Client: The target is a DUF1659 domain-containing protein from Bacillota.

Target sequence: MAVSKVPQSSRAGIKVQTGVSTAGAPVYRVRSLQNVKAAALDEDVYAVAQAMAALQQHAVVSISRVDEANLVNE

Starting binder: GELEELEWDELFGILAALAEMIKSDDEEAIEEAIEVFEEIAEEEGVEVDERVAEAAKIAIRLVKKGVLDVDKESEFGEGKEKAKEYMKRRQ

This is the structural model for those sequences.
């Protein structure tokens, strides 16, 4: 029996800096784009994340991708 | 107060729904969707300048390209209903 990985869904995270704490450290917020198709190309996911980030004023620190998958024994 | 958080999630849903509702991806269809987006955003108190309009066009094109699974209505509910309402007004 072999265990295989079955992709389920993906999401993109957009980390922005919203401010600075009273101690002088940067304050971050992560905004998520849900329902990214698992087969979507990284380039396209990055492009849509950048477009959505342009809808807000905070500086983008990073864009990330999270993939979810089931492990099945068939 | 925290308009960017609420508006961002709702705006995303509106853009995704508009991308699903336009019949083509030509420039005229995209411009019509942007006009609807601008009407909705301004009613919600979101300022739509040139930067925001350009970003919305890019987002609509990428949703038409199939980056997002827009069939999951629970993720887009309120924004989707607003997009449908405003598109119907323009018919």
């Amino acid at each position: 029996m072999a265990v295989s990985k079955v992709p389920q869904s993906s999401r993109a995270g957009i980390k922005v800096q919203t401010g600075v704490s009273t101690a002088g450290a940067p304050v971050y917020r992560v905004r998520s784009l849900q329902n990214v198709k698992a087969a979507a190309l990284d380039e396209d996911v990055y492009a849509v994340a950048q477009a959505m980030a342009a809808l807000q004023q905070h500086a983008v620190v990073s864009i990330s991708r999270v993939d979810e998958a089931n492990l099945v024994n068939e | 107060g925290e308009l960017e958080e609420l508006e961002w999630d709702e705006l995303f849903g509106i853009l995704a729904a508009l991308a699903e509702m336009i019949k083509s991806d030509d420039e005229e269809a995209i411009e019509e969707a942007i006009e609807v987006f601008e009407e909705i955003a301004e009613e919600e108190g979101v300022e739509v300048d040139e930067r925001v309009a350009e970003a919305a066009k890019i987002a609509i094109r990428l949703v038409k390209k199939g980056v997002l699974d827009v069939d999951k209505e629970s993720e887009f509910g309120e924004g989707k209903e607003k997009a449908k309402e405003y598109m119907k007004r323009r018919q």

Consultant: Every structure and change in binding described here is computed, not measured.

Client: The first step is E5L/W8F. Binder Glu5 forms a salt bridge with target Arg29, and Trp8, in the first helix, rests on target Ile14, Arg31 and Met52. Is this variant predicted to bind more strongly?

Consultant: No, it appears comparable, so the starting design remains the template. The salt bridge goes, while Phe8 keeps those partners and adds target Gln56. A smaller aromatic ring seems adequate.

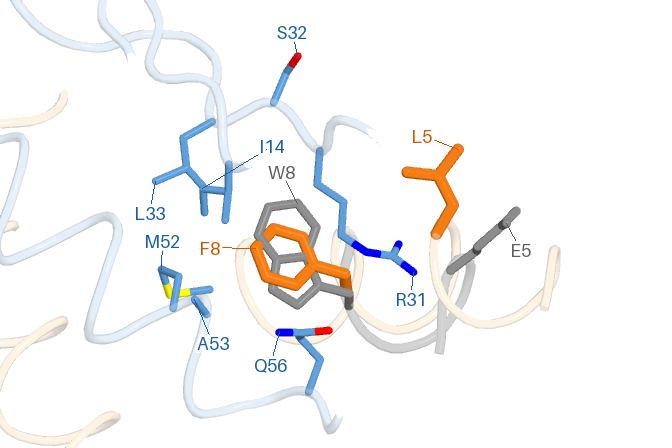
W8F and E5L near target Ile14, Arg31 and Met52, with old side chains gray, new ones orange and target residues blue. Throughout, dashed lines are the polar contacts of just the one model drawn; only those that persist from model to model count as bonds in the text.

Client: W8A/D69S/F76G removes that ring. Loop residue Asp69 pairs backbones with target Asn35 and touches Lys37; Phe76 grazes target Asn35. Does this reduce the binder's hold?

Consultant: No, the predicted hold is unaffected. Ala8 only brushes the target, and binder Gly76 and Lys72 make no steady contact. Ser69 preserves the backbone bond, which needs no particular side chain.

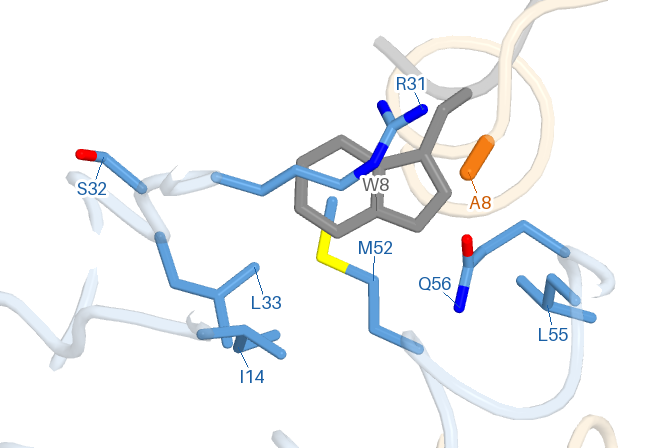
W8A near target Ile14, Arg31 and Met52.

Client: W8E/V67Y changes Trp8 and loop residue Val67, which pairs backbones with target Lys37 and touches Asp44 and Val45. Is binding lower or higher?

Consultant: Lower, by prediction, and no reliable bound arrangement emerges. A charge beside target Met52 or a bulky ring in the loop could be responsible.

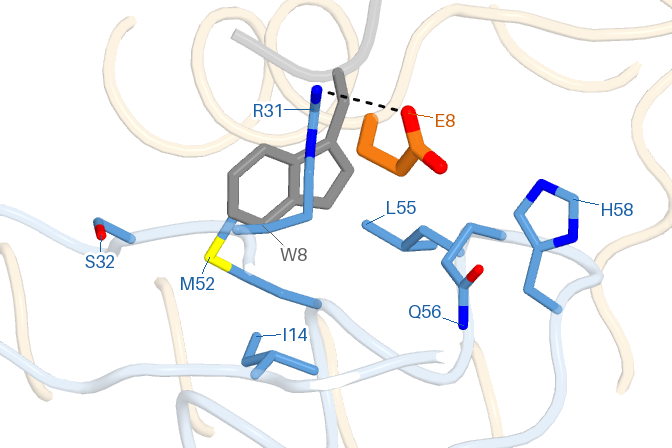
W8E near target Ile14, Arg31 and Met52.

Client: In the binder's third helix, Arg51 hydrogen-bonds to target Ala54's backbone; loop residue Leu68 leans on target Val36. Does R51V/L68D disrupt association?

Consultant: Yes, predicted association is disrupted, and the binder's placement is uncertain. Putting aspartate against a greasy valine may be costly, though either replacement could contribute.

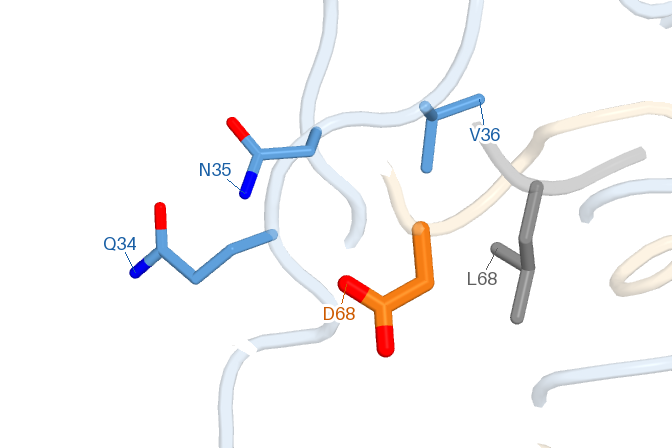
L68D near target Gln34, Asn35 and Val36.

Client: Binder Glu4 grazes target His58, and Ala55, in the third helix, touches target Ala51. Does E4N/A55E outperform the template?

Consultant: No, they are predicted to perform alike. Asn4 meets target Gln56 and hydrogen-bonds to His58, while Glu55 shifts to target Ala54. Binder Glu2, Leu3 and Leu11 also gain contacts, without evident benefit.

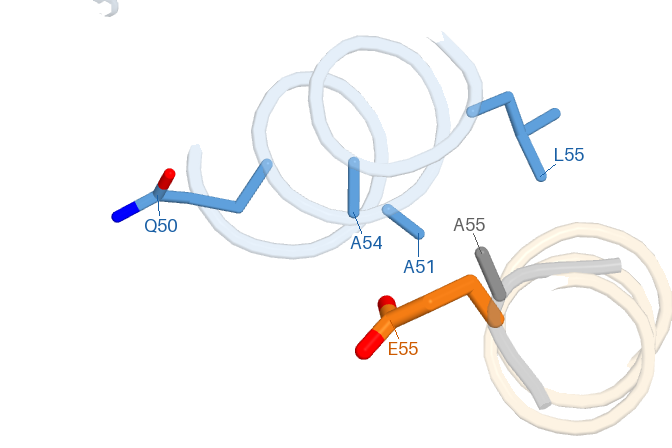
A55E near target Ala51, Ala54 and Leu55.

Client: R51K/V52Q changes Arg51, with its bond to target Ala54, and neighboring Val52, which lies against target Leu55. What does it do to binding?

Consultant: It enhances predicted binding and becomes the template. Lys51 has no steady partner, but Gln52 keeps touching target Leu55 and hydrogen-bonds to its backbone. Glutamine's ability to do both may explain the gain.

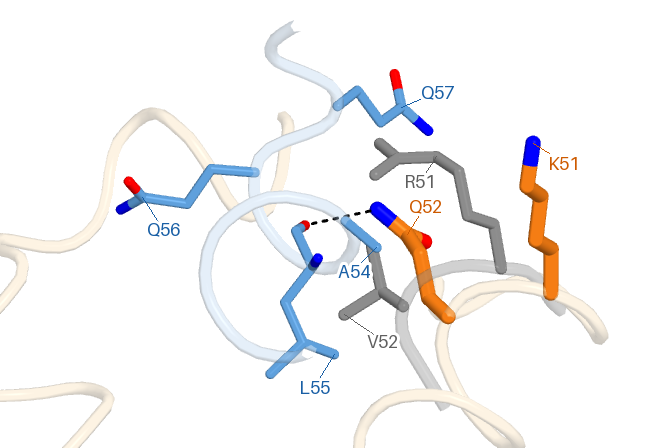
V52Q and R51K near target Ala54, Leu55 and Gln56.

Client: Binder Glu4 now touches target Gln56, while Ala59, in the third helix, hardly reaches target Val48 and Ala51. Is E4S/A59V predicted to bind more strongly?

Consultant: Yes, it appears stronger, and both replacements are kept. Ser4 retains the contact, and Val59 settles against target Ala51 and Met52, plausibly filling a hydrophobic gap. Binder Trp8 also gains a hydrogen bond to target Ser32's backbone.

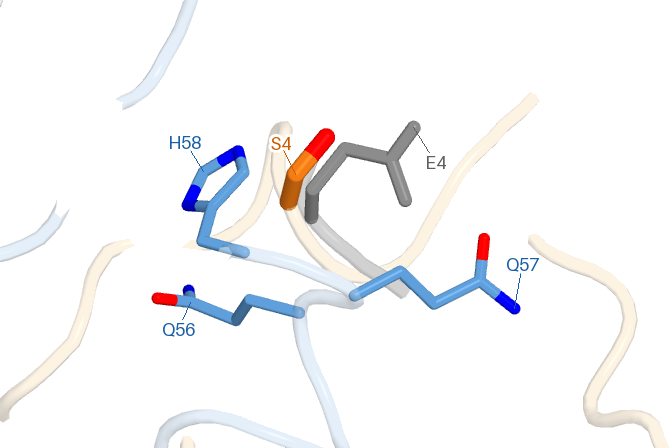
E4S near target Gln56, Gln57 and His58.

Client: Binder Glu2 and Glu7, in the opening loop, have no steady target partners. Does E2S/E7S reduce the hold?

Consultant: No, the modelled hold is unaffected. Ser2 stays free, Ser7 skims target Gln56, and binder Leu11 loses two partners. Neither charge seems important.

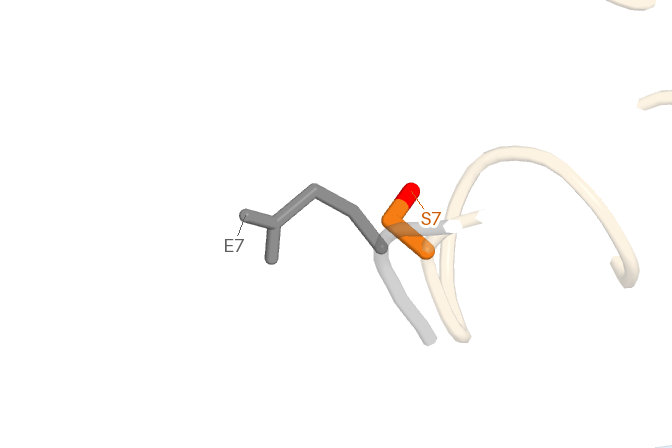
E7S, with no target residue close enough to be drawn.

Client: Binder Phe12, in the first helix, touches target Met52; Lys65, ending the third, forms a salt bridge with target Asp44. Is binding lower or higher after F12W/K65N?

Consultant: Neither; the prediction is essentially the same. Trp12 adds target Leu33 and Val48 and a hydrogen bond to Gln34's backbone, while Asn65 loses the bridge. Gain and loss may cancel.

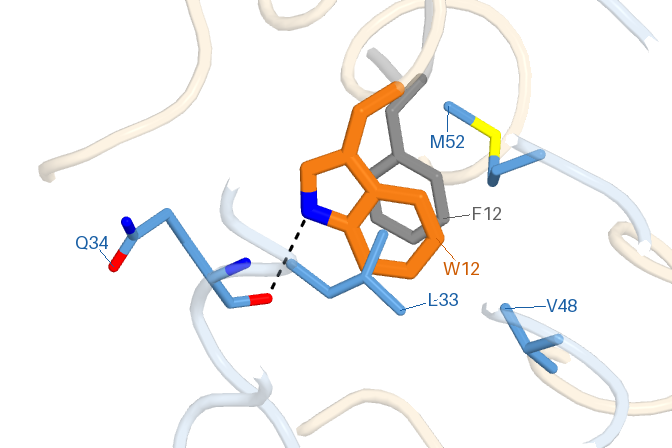
F12W near target Leu33, Gln34, Val48 and Met52.

Client: Binder Trp8 now spans target Ile14, Arg31, Leu33, Met52 and Gln56. Leu62, in the third helix, covers target Asp44, Ala47 and Val48. Does W8Q/L62Y disrupt association?

Consultant: No, computed association is unaffected. Gln8 keeps target Met52 and the bond to Ser32, and Tyr62 keeps leucine's partners. Both sites apparently allow some variety.

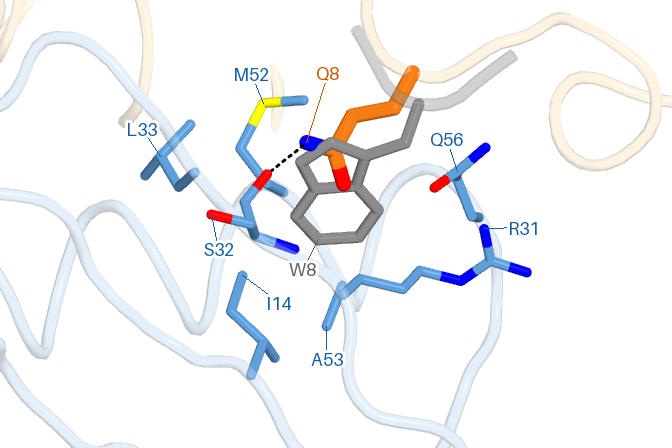
W8Q near target Arg31, Ser32 and Met52.

Client: L62M/G66P/L68M changes that same leucine, Gly66, which grazes target Lys37, and Leu68, against target Val36. Does it outperform the template?

Consultant: No, it is predicted to underperform. Both methionines keep their partners, Pro66 brushes target Lys37 and Ala40, and binder Ser4 loses target Gln56. Proline might strain the loop, but the contacts leave the cause unclear.

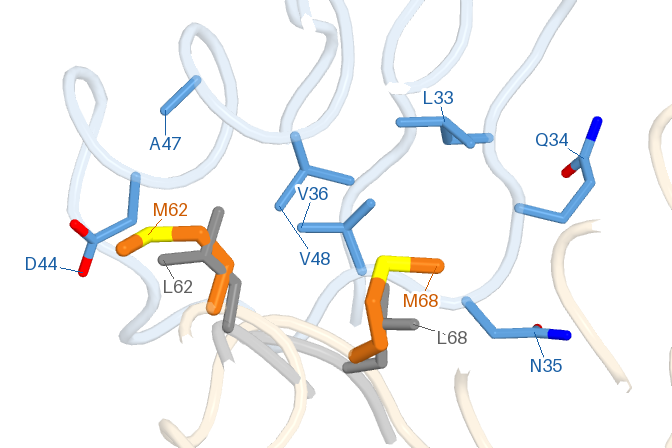
L62M and L68M near target Val36, Asp44, Ala47 and Val48.

Client: Two loop residues next: Leu6 hydrogen-bonds through its backbone to target Gln56, and Lys72 touches target Asn35. Explain what L6W/K72Y does.

Consultant: It enhances predicted binding and gives a new template. Trp6 keeps the bond, Tyr72 has no steady partner, and binder Leu3 gains a backbone bond to target Gln56. The benefit may be indirect, through the opening loop's shape.

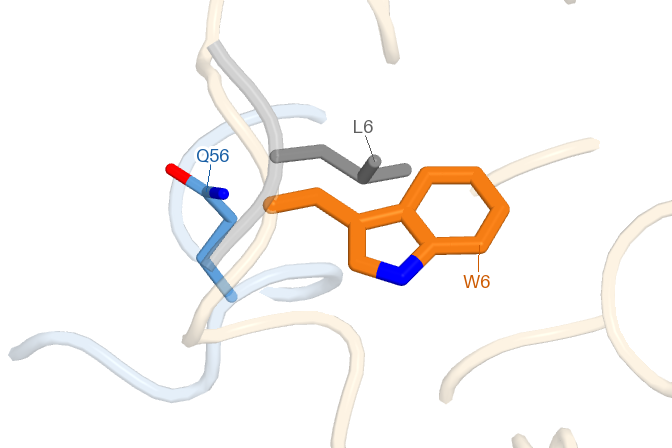
L6W near target Gln56.

Client: L3V/L15V shortens that Leu3 and also Leu15, a first-helix residue just reaching target Met52 and Leu55. Is it predicted to bind more strongly?

Consultant: No, it appears weaker. Val3 loses the bond and merely grazes target Gln57; Val15 only skims target Leu55. Binder Ser4 and Leu11 each lose a partner too, suggesting this end sits less snugly.

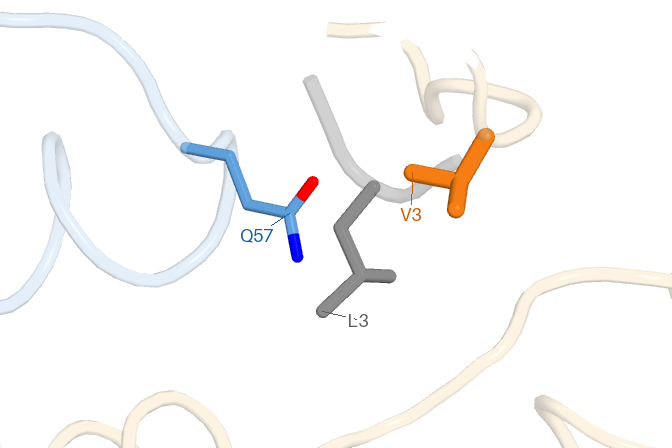
L3V near target Gln57, with the old binder laid onto the new pose.

Client: Binder Leu11, in the first helix, lies against target Met52, Leu55 and Gln56, and Val59 against target Ala51 and Met52. Does L11G/V59I reduce the hold?

Consultant: Yes, the predicted hold is reduced. Ile59 adds target Leu55, but Gly11 loses contact, and the opening loop releases target Gln56. Glycine probably leaves a cavity and loosens the helix, which new salt bridges to target Arg31 do not offset.

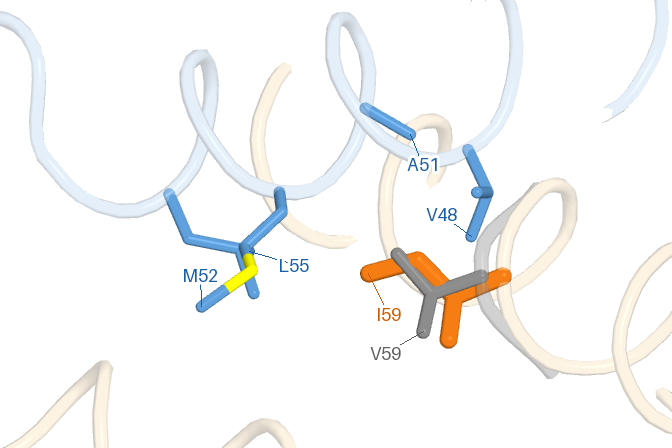
V59I near target Ala51, Met52 and Leu55.

Client: Binder Ser4 touches target Gln56, and Leu68 touches target Val36. Is binding lower or higher after S4L/L68I?

Consultant: Lower, in the model. Ile68 keeps its partner, but Leu4 scarcely reaches target Gln56, and binder Trp8 loses its bond to target Ser32. Leucine may suit this polar spot poorly.

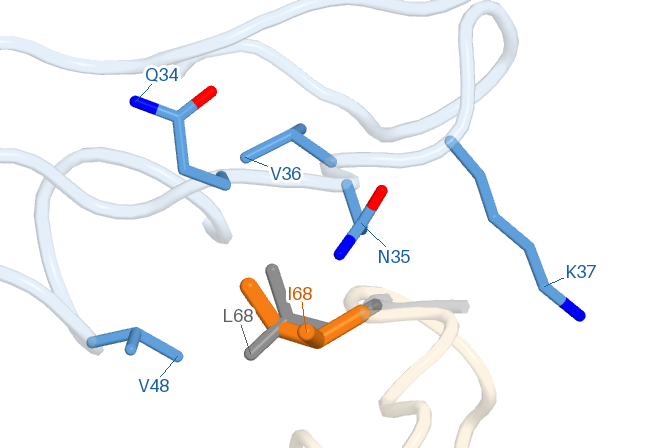
L68I near target Asn35, Val36 and Lys37.

Client: S4A/K65I changes that serine and Lys65, the salt-bridge partner of target Asp44. Does it disrupt association?

Consultant: Yes, predicted association is disrupted. Ala4 still touches target Gln56, but binder Leu3 loses its bond there, and Ile65 has no steady partner. Losing the bridge without a compensating gain may matter.

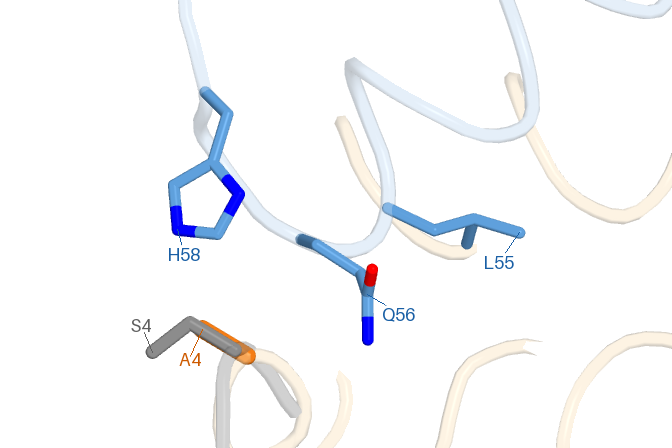
S4A near target Leu55, Gln56 and His58.

Client: Binder Val59 and Leu62 together cover the target helix from Asp44 to Met52. Does V59F/L62H outperform the template?

Consultant: No, it is expected to underperform. Phe59 trades target Ala51 for Val48, His62 keeps leucine's partners, and binder Leu11 loses target Met52. Phenylalanine may crowd its neighbors, or histidine may be too polar.

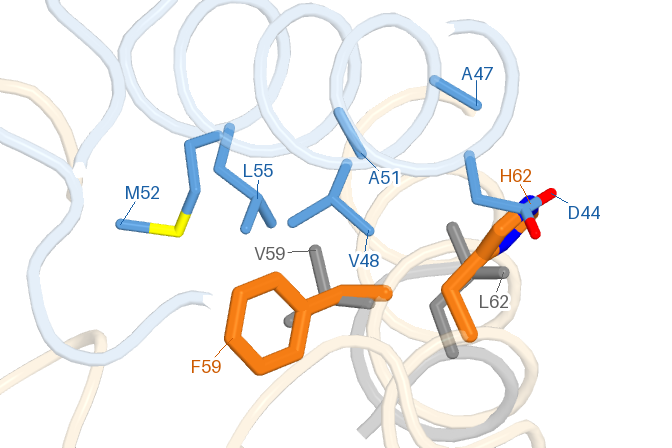
L62H and V59F near target Ala47, Val48, Ala51 and Met52.

Client: Binder Ile58, in the third helix, rests on target Ala51, and Lys65 pairs with target Asp44. What does I58Y/K65Q do?

Consultant: It greatly impairs predicted binding. Tyr58 adds target Ala47, but Gln65 loses the bridge, and binder Leu3, Trp6 and Leu11 lose target Gln56. The large ring may shift the binder, compounding the lost charge pair.

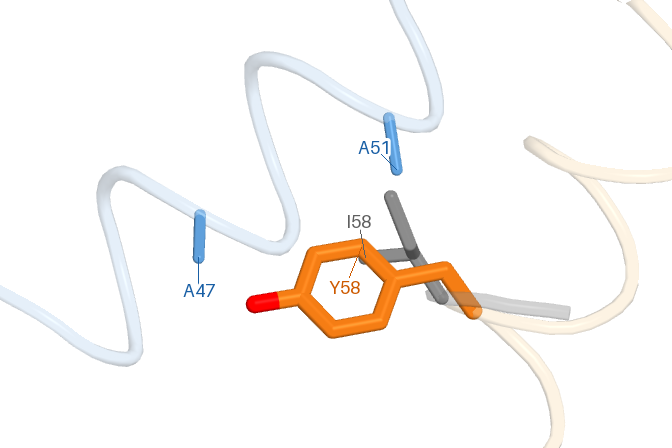
I58Y near target Ala47 and Ala51.

Client: Binder Glu2 grazes target Gln57, Leu68 touches target Val36, and Lys80, in the fourth helix, has no steady partner. Is E2S/L68I/K80F predicted to bind more strongly?

Consultant: Yes, it appears stronger, and all three are kept. Ile68 touches target Asn35 as well as Val36, while Ser2 and Phe80 make no steady contact. Since L68I also appeared in a weaker variant, the contacts do not settle the credit.

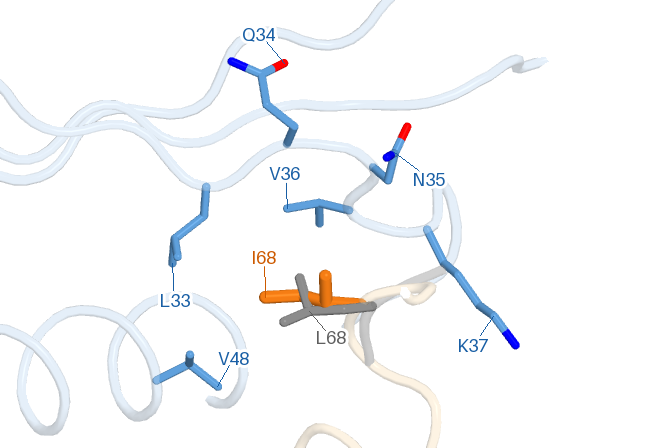
L68I near target Leu33, Asn35 and Val36.

Client: Which design is best overall?

Consultant: That one, carrying E2S/E4S/L6W/R51K/V52Q/A59V/L68I/K72Y/K80F. Its predicted binding is far better than the starting design's, and its interface is modelled with confidence.

Final binder: GSLSEWEWDELFGILAALAEMIKSDDEEAIEEAIEVFEEIAEEEGVEVDEKQAEAAKIVIRLVKKGVIDVDYESEFGEGFEKAKEYMKRRQ

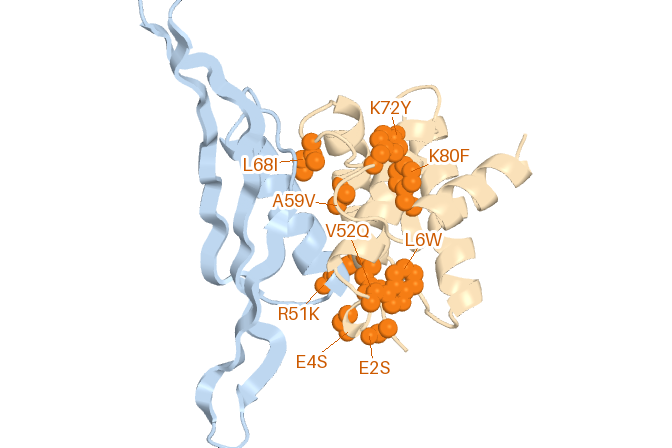
The final complex, with the target pale blue, the binder pale orange and side chains differing from the start as orange spheres.

Client: What does this target want from a binder?

Consultant: The predictions favor hydrophobic cover for the target helix from Ala47 to Leu55, supplied by binder Leu11, Phe12, Ala55, Ile58, Val59 and Leu62. Trp8 extends it onto the target's strands, though smaller uncharged residues are tolerated there.

At one end, they favor polar anchors: binder Gln52 bonded to target Leu55's backbone, and the backbones of binder Leu3 and Trp6 bonded to target Gln56, with a small polar Ser4 alongside. At the other, they favor binder Lys65 opposite target Asp44, backbone pairing of binder Val67 and Asp69 with target Lys37 and Asn35, and a branched hydrophobic residue at binder position 68.

They argue against acidic residues at binder positions 8 and 68, glycine at 11, proline at 66, and large rings at 58, 59 and 67. Each warning comes from combined replacements, so none is established alone.